Interviewer: What is the target?

Designer: A glutaredoxin domain-containing protein from Heyndrickxia oleronia, possibly just one domain of it.

Interviewer: Its sequence is: MKITVYSSDTCPHCVSLKKWLKNNQIDYIEKNVKKAKFAEELQNKGIKVIPYMTIEDENTKEVDSFVGFNPKILAERLL

The starting antibody Fv is: VH: QVQLQQSGPELVRPGVSVKISCKGSGYDLAKYPTHWVKQSHAESLEWIGVINTRYNRINYNQKFKDKATMTVDISSSTAYLELARLTSEDSAIYYCARIIYSKGGFFYWGQGTLVTVSS VL: DIVMTQTPKFLLVSAGDKVTITCKASQSVGGLLTWYQQKPGQSPKLLIYYASNRAAGVPDRFTGSGYGTDFTFTISTVQAEDLAVYFCQQFFNIPMTFGGGTKVEIK

Structure prediction before any mutation:
Amino acid sequence: MKITVYSSDTCPHCVSLKKWLKNNQIDYIEKNVKKAKFAEELQNKGIKVIPYMTIEDENTKEVDSFVGFNPKILAERLL
Amino acid sequence: QVQLQQSGPELVRPGVSVKISCKGSGYDLAKYPTHWVKQSHAESLEWIGVINTRYNRINYNQKFKDKATMTVDISSSTAYLELARLTSEDSAIYYCARIIYSKGGFFYWGQGTLVTVSS
Amino acid sequence: DIVMTQTPKFLLVSAGDKVTITCKASQSVGGLLTWYQQKPGQSPKLLIYYASNRAAGVPDRFTGSGYGTDFTFTISTVQAEDLAVYFCQQFFNIPMTFGGGTKVEIK
Repeated sequence: MKITVYSSDTCPHCVSLKKWLKNNQIDYIEKNVKKAKFAEELQNKGIKVIPYMTIEDENTKEVDSFVGFNPKILAERLL
Repeated sequence: QVQLQQSGPELVRPGVSVKISCKGSGYDLAKYPTHWVKQSHAESLEWIGVINTRYNRINYNQKFKDKATMTVDISSSTAYLELARLTSEDSAIYYCARIIYSKGGFFYWGQGTLVTVSS
Repeated sequence: DIVMTQTPKFLLVSAGDKVTITCKASQSVGGLLTWYQQKPGQSPKLLIYYASNRAAGVPDRFTGSGYGTDFTFTISTVQAEDLAVYFCQQFFNIPMTFGGGTKVEIK
């Protein structure tokens, strides 16, 4: 399982999502949009809202995506 | 129909280990995590941890990290809880449980396994 | 760890009385709060999920409310079969934590 989070340090929902992932001992790769490269990746995907999170199954390569911070949905998937 | 069937009661002496089984039926143990809960008396429930083989995750409550070991045998559809170096404080009922998140919590519970540590 | 403070610890009531149980979380758990009933000699039974939704087959006299840190569970007209210990539980963060329980006895 590979988790990637596009976020910023000042976005309240981004801060909440990252805190929730850390508190639940869920490892992730942060792509902070202060770096233009990562902001451009979101633009190319057509994603206009952060946080944007992906979960990749490393065996099947299936990717699920999530926008914003919804702990009900995240707990259903990850806990 | 989903069912969690646990092994029978254990009466053991201090210092030994015990291994409790939880056989799941009516669902795929490889897809759904197994949780373990300790009840030391009628008004005390403590979450021990979760083992999730689908995502290769094992998380322990820090309180039980050096006491409990959770494993799963997918071929027999059985989850296990091993408790090490037992003391009287480990005397309790131990449950396996499964979360149904569309129902917001532990909906399926095993019948419980009573562990009694005699002095 | 999120501490769940459940009050009261014990209630002795008559059939037909209203029972009110509260849980306070040491930090917000949003709506990820569950209420269980445990009758003598049984495993816990999920009654209320996501703070306010009754599980299938649970009578209308059982209700829950709240969001964030303050949660309330009510039995509007308690019946003899409601003799049990009631627990709240958060599933927002691991370790998942339970309230200390409320024993309800019917005189």

Where does it sit?

Designer: Against helical residues around W20 to N24 and P71 to L78, plus nearby loop residues including M1, Q25 and L79. Binder residues carry VH or VL, numbered sequentially along each chain; the others are the target's. All structures and binding outcomes here are computed, not measured.

Interviewer: Might a variant with VH Y101F and VL G30Y be expected to bind more poorly?

Designer: No, it should bind far better, and becomes the running best. In CDR-L1, glycine offered no steady contact, whereas tyrosine lies against F69 and P71. In CDR-H3, VH F101 keeps E76 but leaves L79. Covering the nonpolar patch plausibly helps, though neither mutation is tested alone.

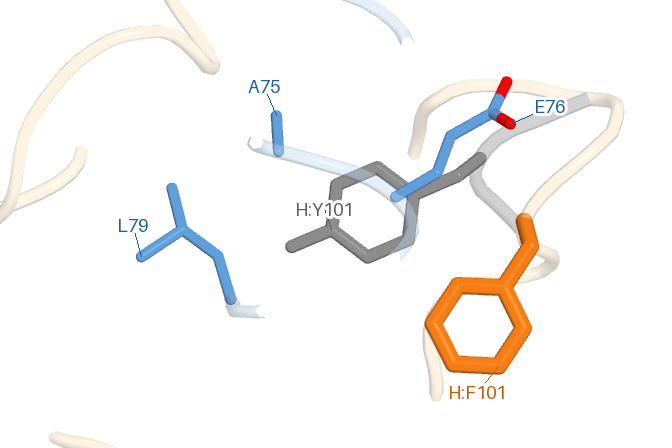
VH Y101F near target A75, E76 and L79, with the old side chain gray, the new orange and the target blue. Dashes in these pictures mark polar contacts in a single prediction; the discussion ignores those that don't recur across predictions.

Interviewer: True or false: VH R54I with VL F92L makes a weaker binder.

Designer: True, it is predicted to be far weaker. VH 54, in CDR-H2, has no steady contact either way. In CDR-L3, phenylalanine spans W20, F69 and P71, while leucine reaches only W20, suggesting this patch needs a broad ring.

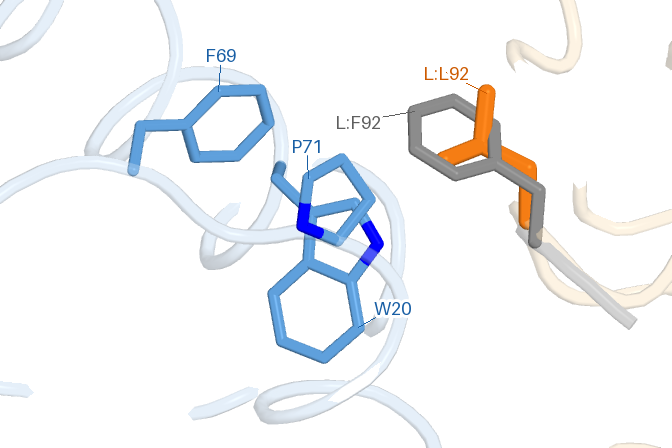
VL F92L near target W20, F69 and P71.

Interviewer: Do VH P33F, VH F101Y and VL Y30F bring stronger binding than the running best?

Designer: No, predicted binding about matches it, so they are dropped. VH F33, in CDR-H1, meets L78 and L79, where proline only grazed L79. VH Y101 still touches E76, and VL F30 keeps P71 but loses F69. Gains and losses may cancel.

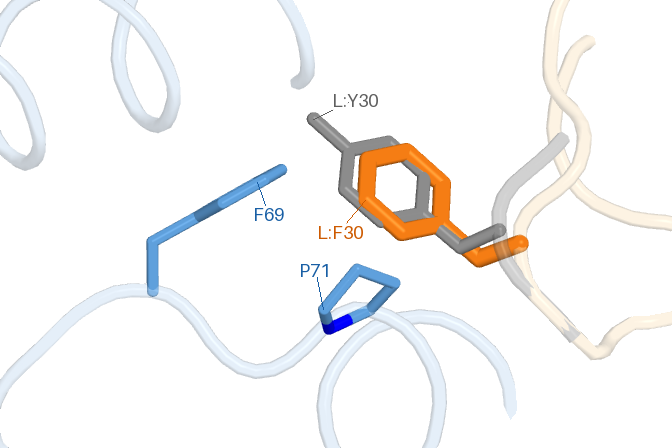
VL Y30F near target F69 and P71.

Interviewer: Might VH Y55R with VL F92I be expected to bind more poorly?

Designer: Yes, much poorer binding is expected. In CDR-H2, VH R55 trades tyrosine's contact with M1 for a hydrogen bond to the R77 backbone, bringing like charges together. VL I92 adds a backbone bond to N24 but loses F69. Either mutation could be costly.

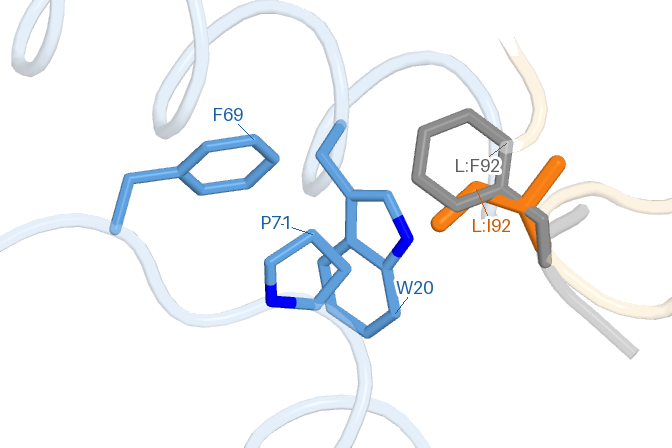
VL F92I near target W20, F69 and P71.

Interviewer: True or false: VL Y50L with VL F92I weakens binding.

Designer: True, and greatly, by prediction. In CDR-L2, tyrosine rests on K72 and E76 and hydrogen-bonds to E76; leucine, lacking a hydroxyl, keeps only K72. VL I92 again misses F69. A new backbone bond from VH S102 to E76 apparently cannot compensate.

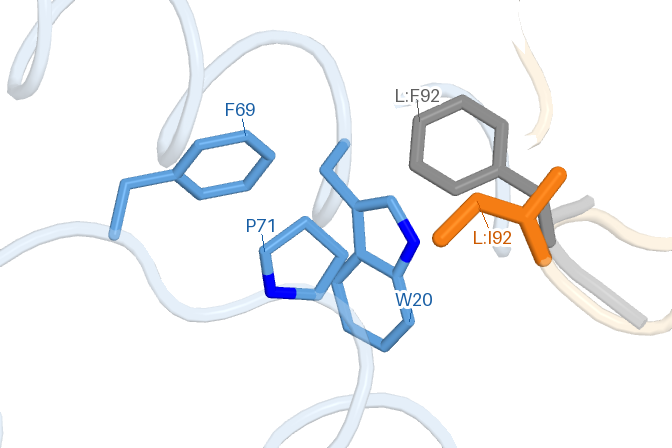
VL F92I beside target W20, F69 and P71.

Interviewer: Do VH R57W and VH F101I strengthen binding?

Designer: No, modelled binding weakens. Arginine in CDR-H2 lies along M1 and I26 and hydrogen-bonds to the N24 and L78 backbones. Tryptophan gives that up to rest on L79. VH I101 only brushes E76, although VH H35 gains a bond to the L79 backbone.

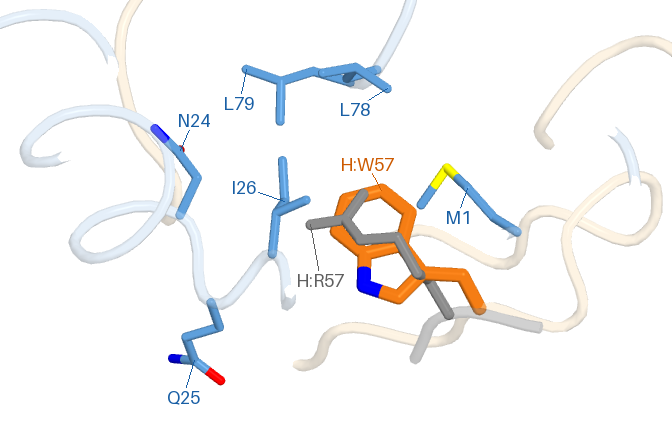
VH R57W near target M1, N24, I26, L78 and L79.

Interviewer: Might VH Y55F with VL Y30L be expected to bind more poorly?

Designer: Yes, poorer binding is expected. VH F55 adds R77 and L78 to its M1 contact. But VL L30 keeps only P71, while VL L32 loses P71 and VL F92 loses F69. The tyrosine may help seat its neighbours.

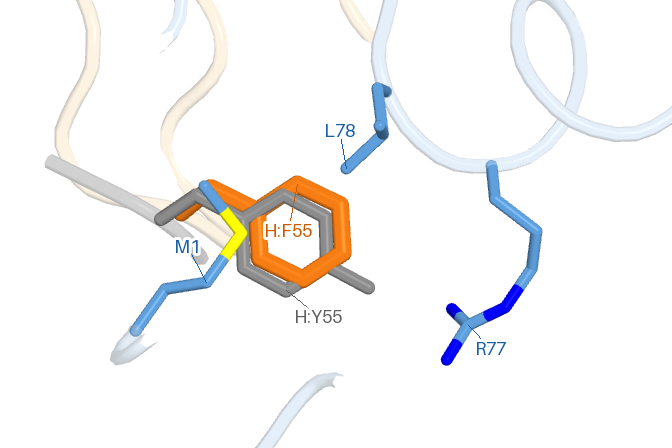
VH Y55F near target M1, R77 and L78.

Interviewer: True or false: VH Y55D, VH S102K and VL G31E make a weaker binder.

Designer: False, it is predicted to be stronger and becomes the running best. VH D55 keeps M1. Two positions without steady contacts now reach the target: VH K102 meets E76, and VL E31 grazes K72. Complementary charge may outweigh VH R57 losing its N24 bond and VH F101 easing off E76.

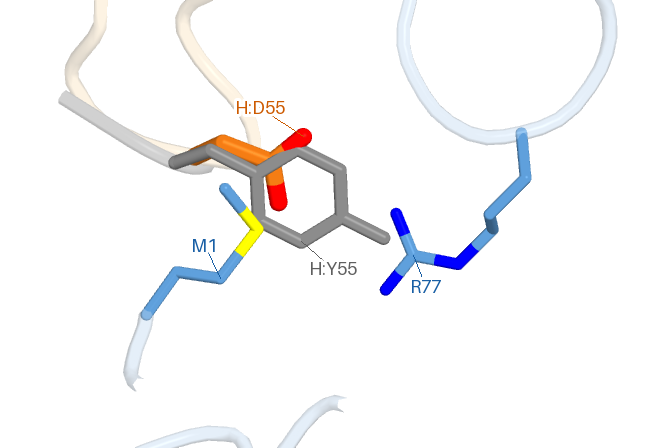
VH Y55D near target M1 and R77.

Interviewer: Do VH K102G, VL E31D and VL I94Q improve on the running best?

Designer: No, predicted binding weakens sharply. VL D31 gains a salt bridge with K72, but VH G102 hardly reaches E76, and VL Y50 no longer rests on it. In CDR-L3, VL Q94 keeps its backbone bond to N24 but swaps isoleucine's fit against N24 and Q25 for L79. A salt bridge guarantees nothing.

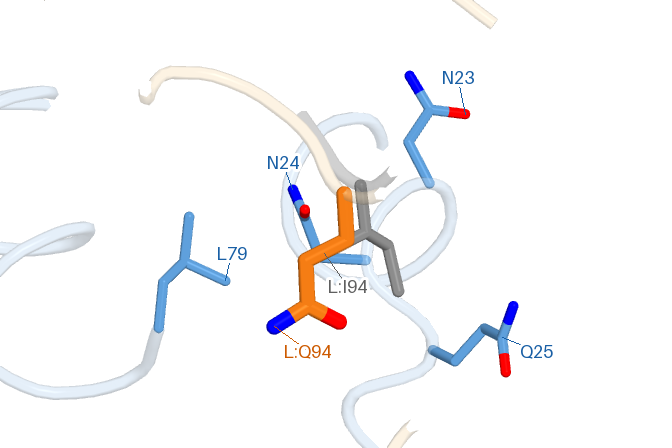
VL I94Q near target N23, N24, Q25 and L79.

Interviewer: Might VL N93Q with VL I94Q be expected to bind more poorly?

Designer: Yes, it should bind less well. The longer VL Q93 hydrogen-bonds to N23 instead of N24, and VL Q94 again moves to L79. VH R54 gains R77, while VL Y50 loosens against E76. The original pair seems better shaped for N24.

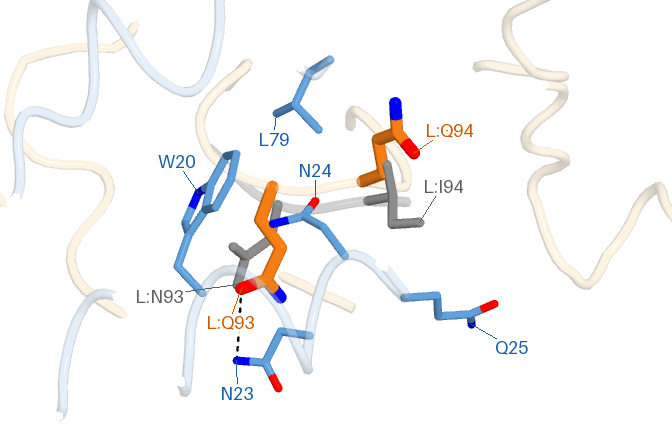
VL I94Q and VL N93Q near target N23, N24, Q25 and L79.

Interviewer: True or false: VH R57W with VL F91S weakens binding.

Designer: True, the predicted loss is large. Tryptophan again abandons M1 and the L78 backbone for L79. VL 91, in CDR-L3, only skims A75 and L79 either way, though removing its ring might unsettle the loop. VH K102 gains a backbone bond to E76 as VL Y50 loses packing there.

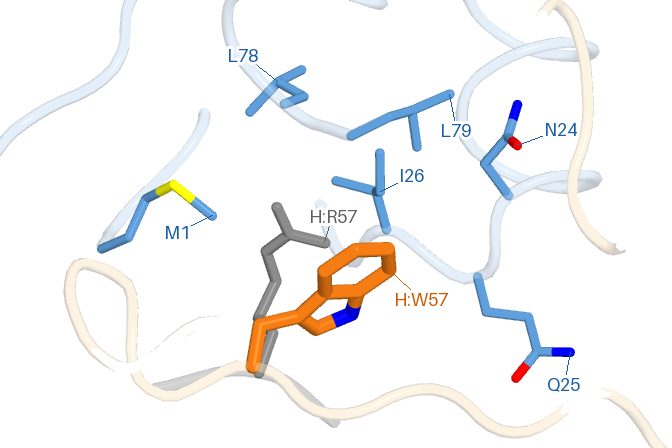
VH R57W beside target M1, L78 and L79.

Interviewer: Do VH F101H and VL F92V bring stronger binding?

Designer: No, computed binding is far weaker. VH H101 loses an already faint touch on E76. VL V92 keeps the backbone bond to W20 but none of the packing on W20, F69 and P71, so that bond alone seems insufficient.

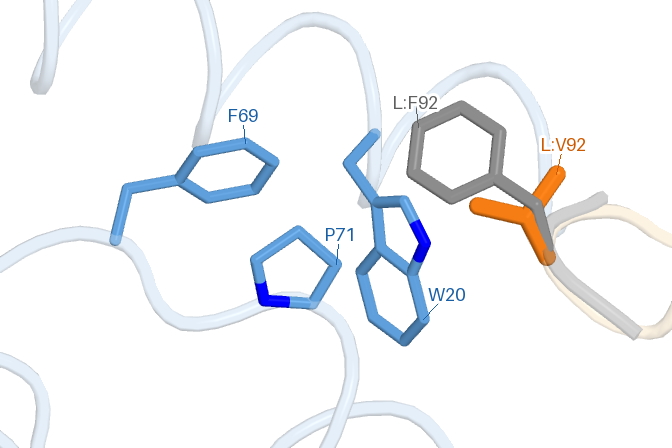
VL F92V near target W20, F69 and P71.

Interviewer: Might VH N52I with VH F106K be expected to bind more poorly?

Designer: No, it should bind better, and becomes the running best. In CDR-H2, asparagine only grazed L78, while isoleucine settles on L79, a natural hydrophobic pairing. VH R54 and VH F101 also come to rest on R77 and E76. VH 106, in CDR-H3, has no steady contact either way, so contacts don't explain its share.

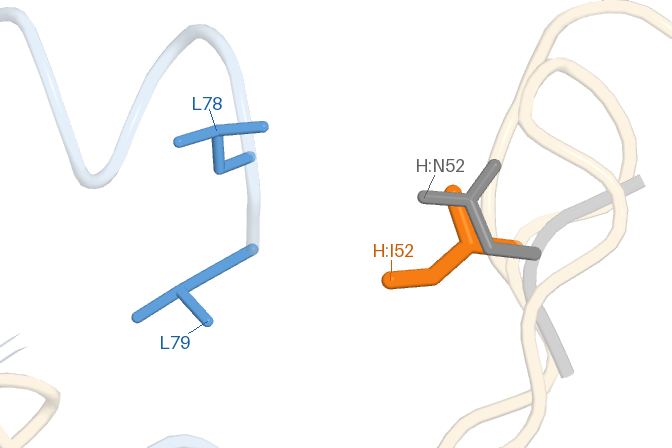
VH N52I near target L78 and L79.

Interviewer: True or false: VH I52P with VH R57G makes a weaker binder.

Designer: True, far weaker in the prediction. VH P52 leaves L79, and VH G57 loses M1 and the L78 backbone. VH R54 also lets go of R77, and a salt bridge from VH D55 to R77, present in the running best, breaks. CDR-H2 appears to disengage broadly.

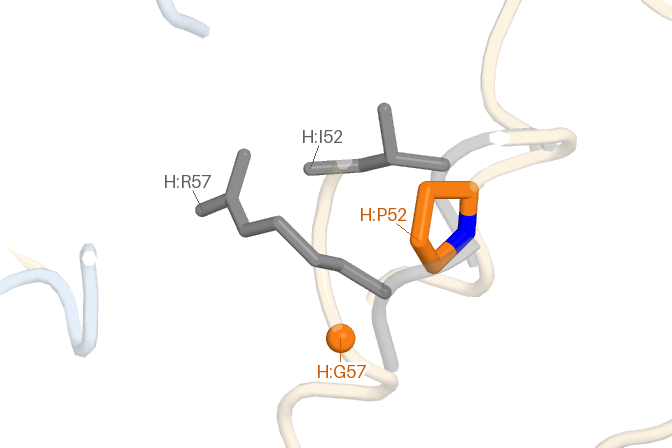
VH R57G and VH I52P, with the old binder laid onto the new pose and no target residue close enough to draw.

Interviewer: Do VH D55S, VL Y30N and VL E31R strengthen binding?

Designer: No, modelled binding falls steeply. Serine keeps M1 but cannot form the salt bridge with R77. VL N30 keeps P71 without F69, and VL R31 leaves the like-charged K72. VH R54 also loses R77, and VL Y50 its packing on E76, so the cause may be shared.

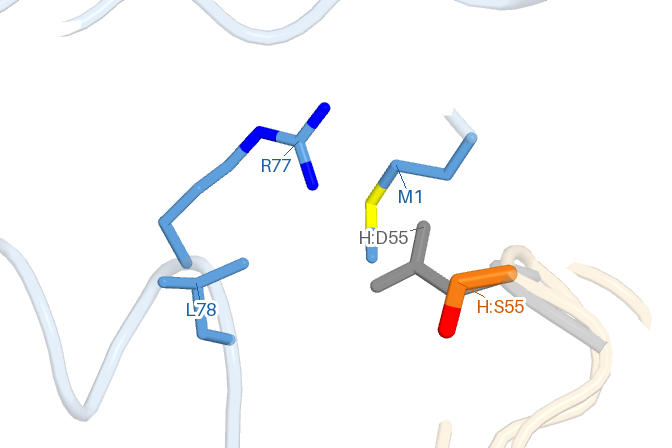
VH D55S near target M1, R77 and L78.

Interviewer: Might VH I52M with VL I94L be expected to bind more poorly?

Designer: Yes, poorer binding is expected. Methionine keeps L79, but leucine, like glutamine earlier, shifts from N24 and Q25 to L79, which VL M96 loses. Bonds from VL F92 to N24 and VH R54 to R77 go, though VH R54 gains a salt bridge with D64. Isoleucine's shape may matter at VL 94.

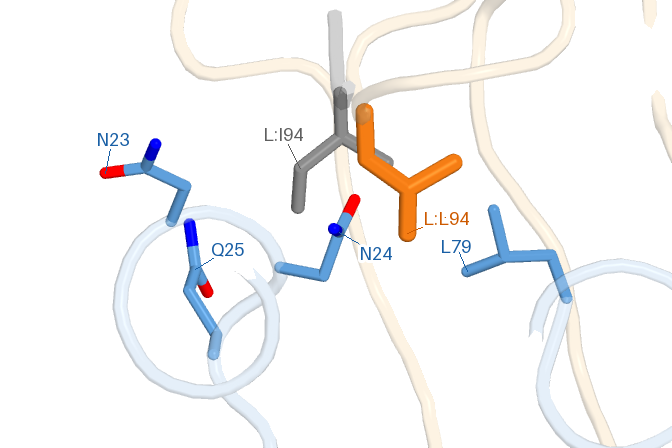
VL I94L near target N23, N24, Q25 and L79.

Interviewer: True or false: VH R57G, VL Y30R and VL N93G weaken binding.

Designer: True, it is predicted to be far worse, though its placement is too uncertain to describe new contacts. The replaced side chains held M1 and L78, F69 and P71, and N24, respectively, so it may simply have too few anchors.

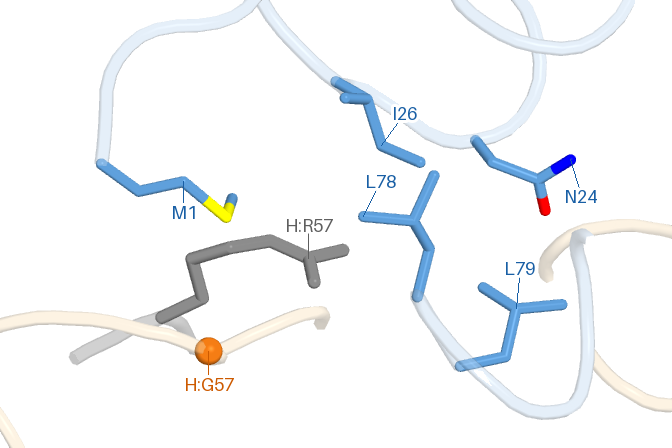
VH R57G near target M1, N24, I26, L78 and L79, with the variant laid onto the earlier design's pose.

Interviewer: Which design is best overall?

Designer: The one carrying VH N52I, Y55D, Y101F, S102K and F106K with VL G30Y and G31E. It is predicted to bind far better than the start, with a confidently modelled interface.

Its sequence is: VH: QVQLQQSGPELVRPGVSVKISCKGSGYDLAKYPTHWVKQSHAESLEWIGVIITRDNRINYNQKFKDKATMTVDISSSTAYLELARLTSEDSAIYYCARIIFKKGGKFYWGQGTLVTVSS VL: DIVMTQTPKFLLVSAGDKVTITCKASQSVYELLTWYQQKPGQSPKLLIYYASNRAAGVPDRFTGSGYGTDFTFTISTVQAEDLAVYFCQQFFNIPMTFGGGTKVEIK

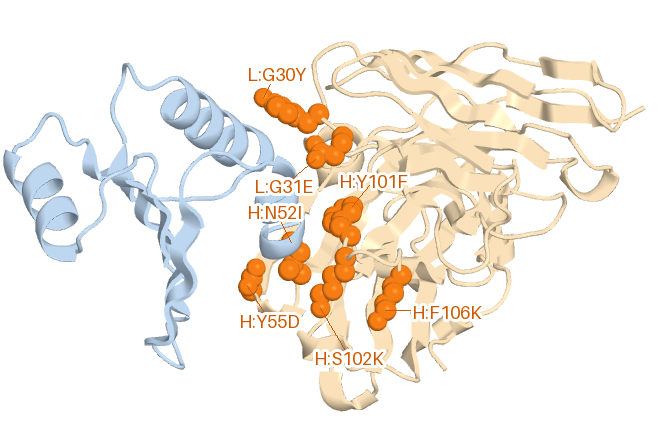
The whole final complex, with the target pale blue, the binder pale orange and side chains differing from the start as orange spheres.

Interviewer: What does this target want from a binder?

Designer: The predictions favor aromatic rings at VL 92 and VL 30 over W20, F69 and P71, with VL N93 and VL I94 fitted around N24 and Q25. They favor VL Y50 bonding to E76, an aromatic at VH 101, VH I52 on L79, an acid at VH 55 facing R77, and VH R57 reaching M1 and the L78 backbone.

They disfavor aliphatic replacements for those rings, tryptophan or glycine at VH 57, glutamine or leucine at VL 94, and positive charges facing R77 from VH 55 or K72 from VL 31. Since the mutations always come in groups, each preference remains an inference.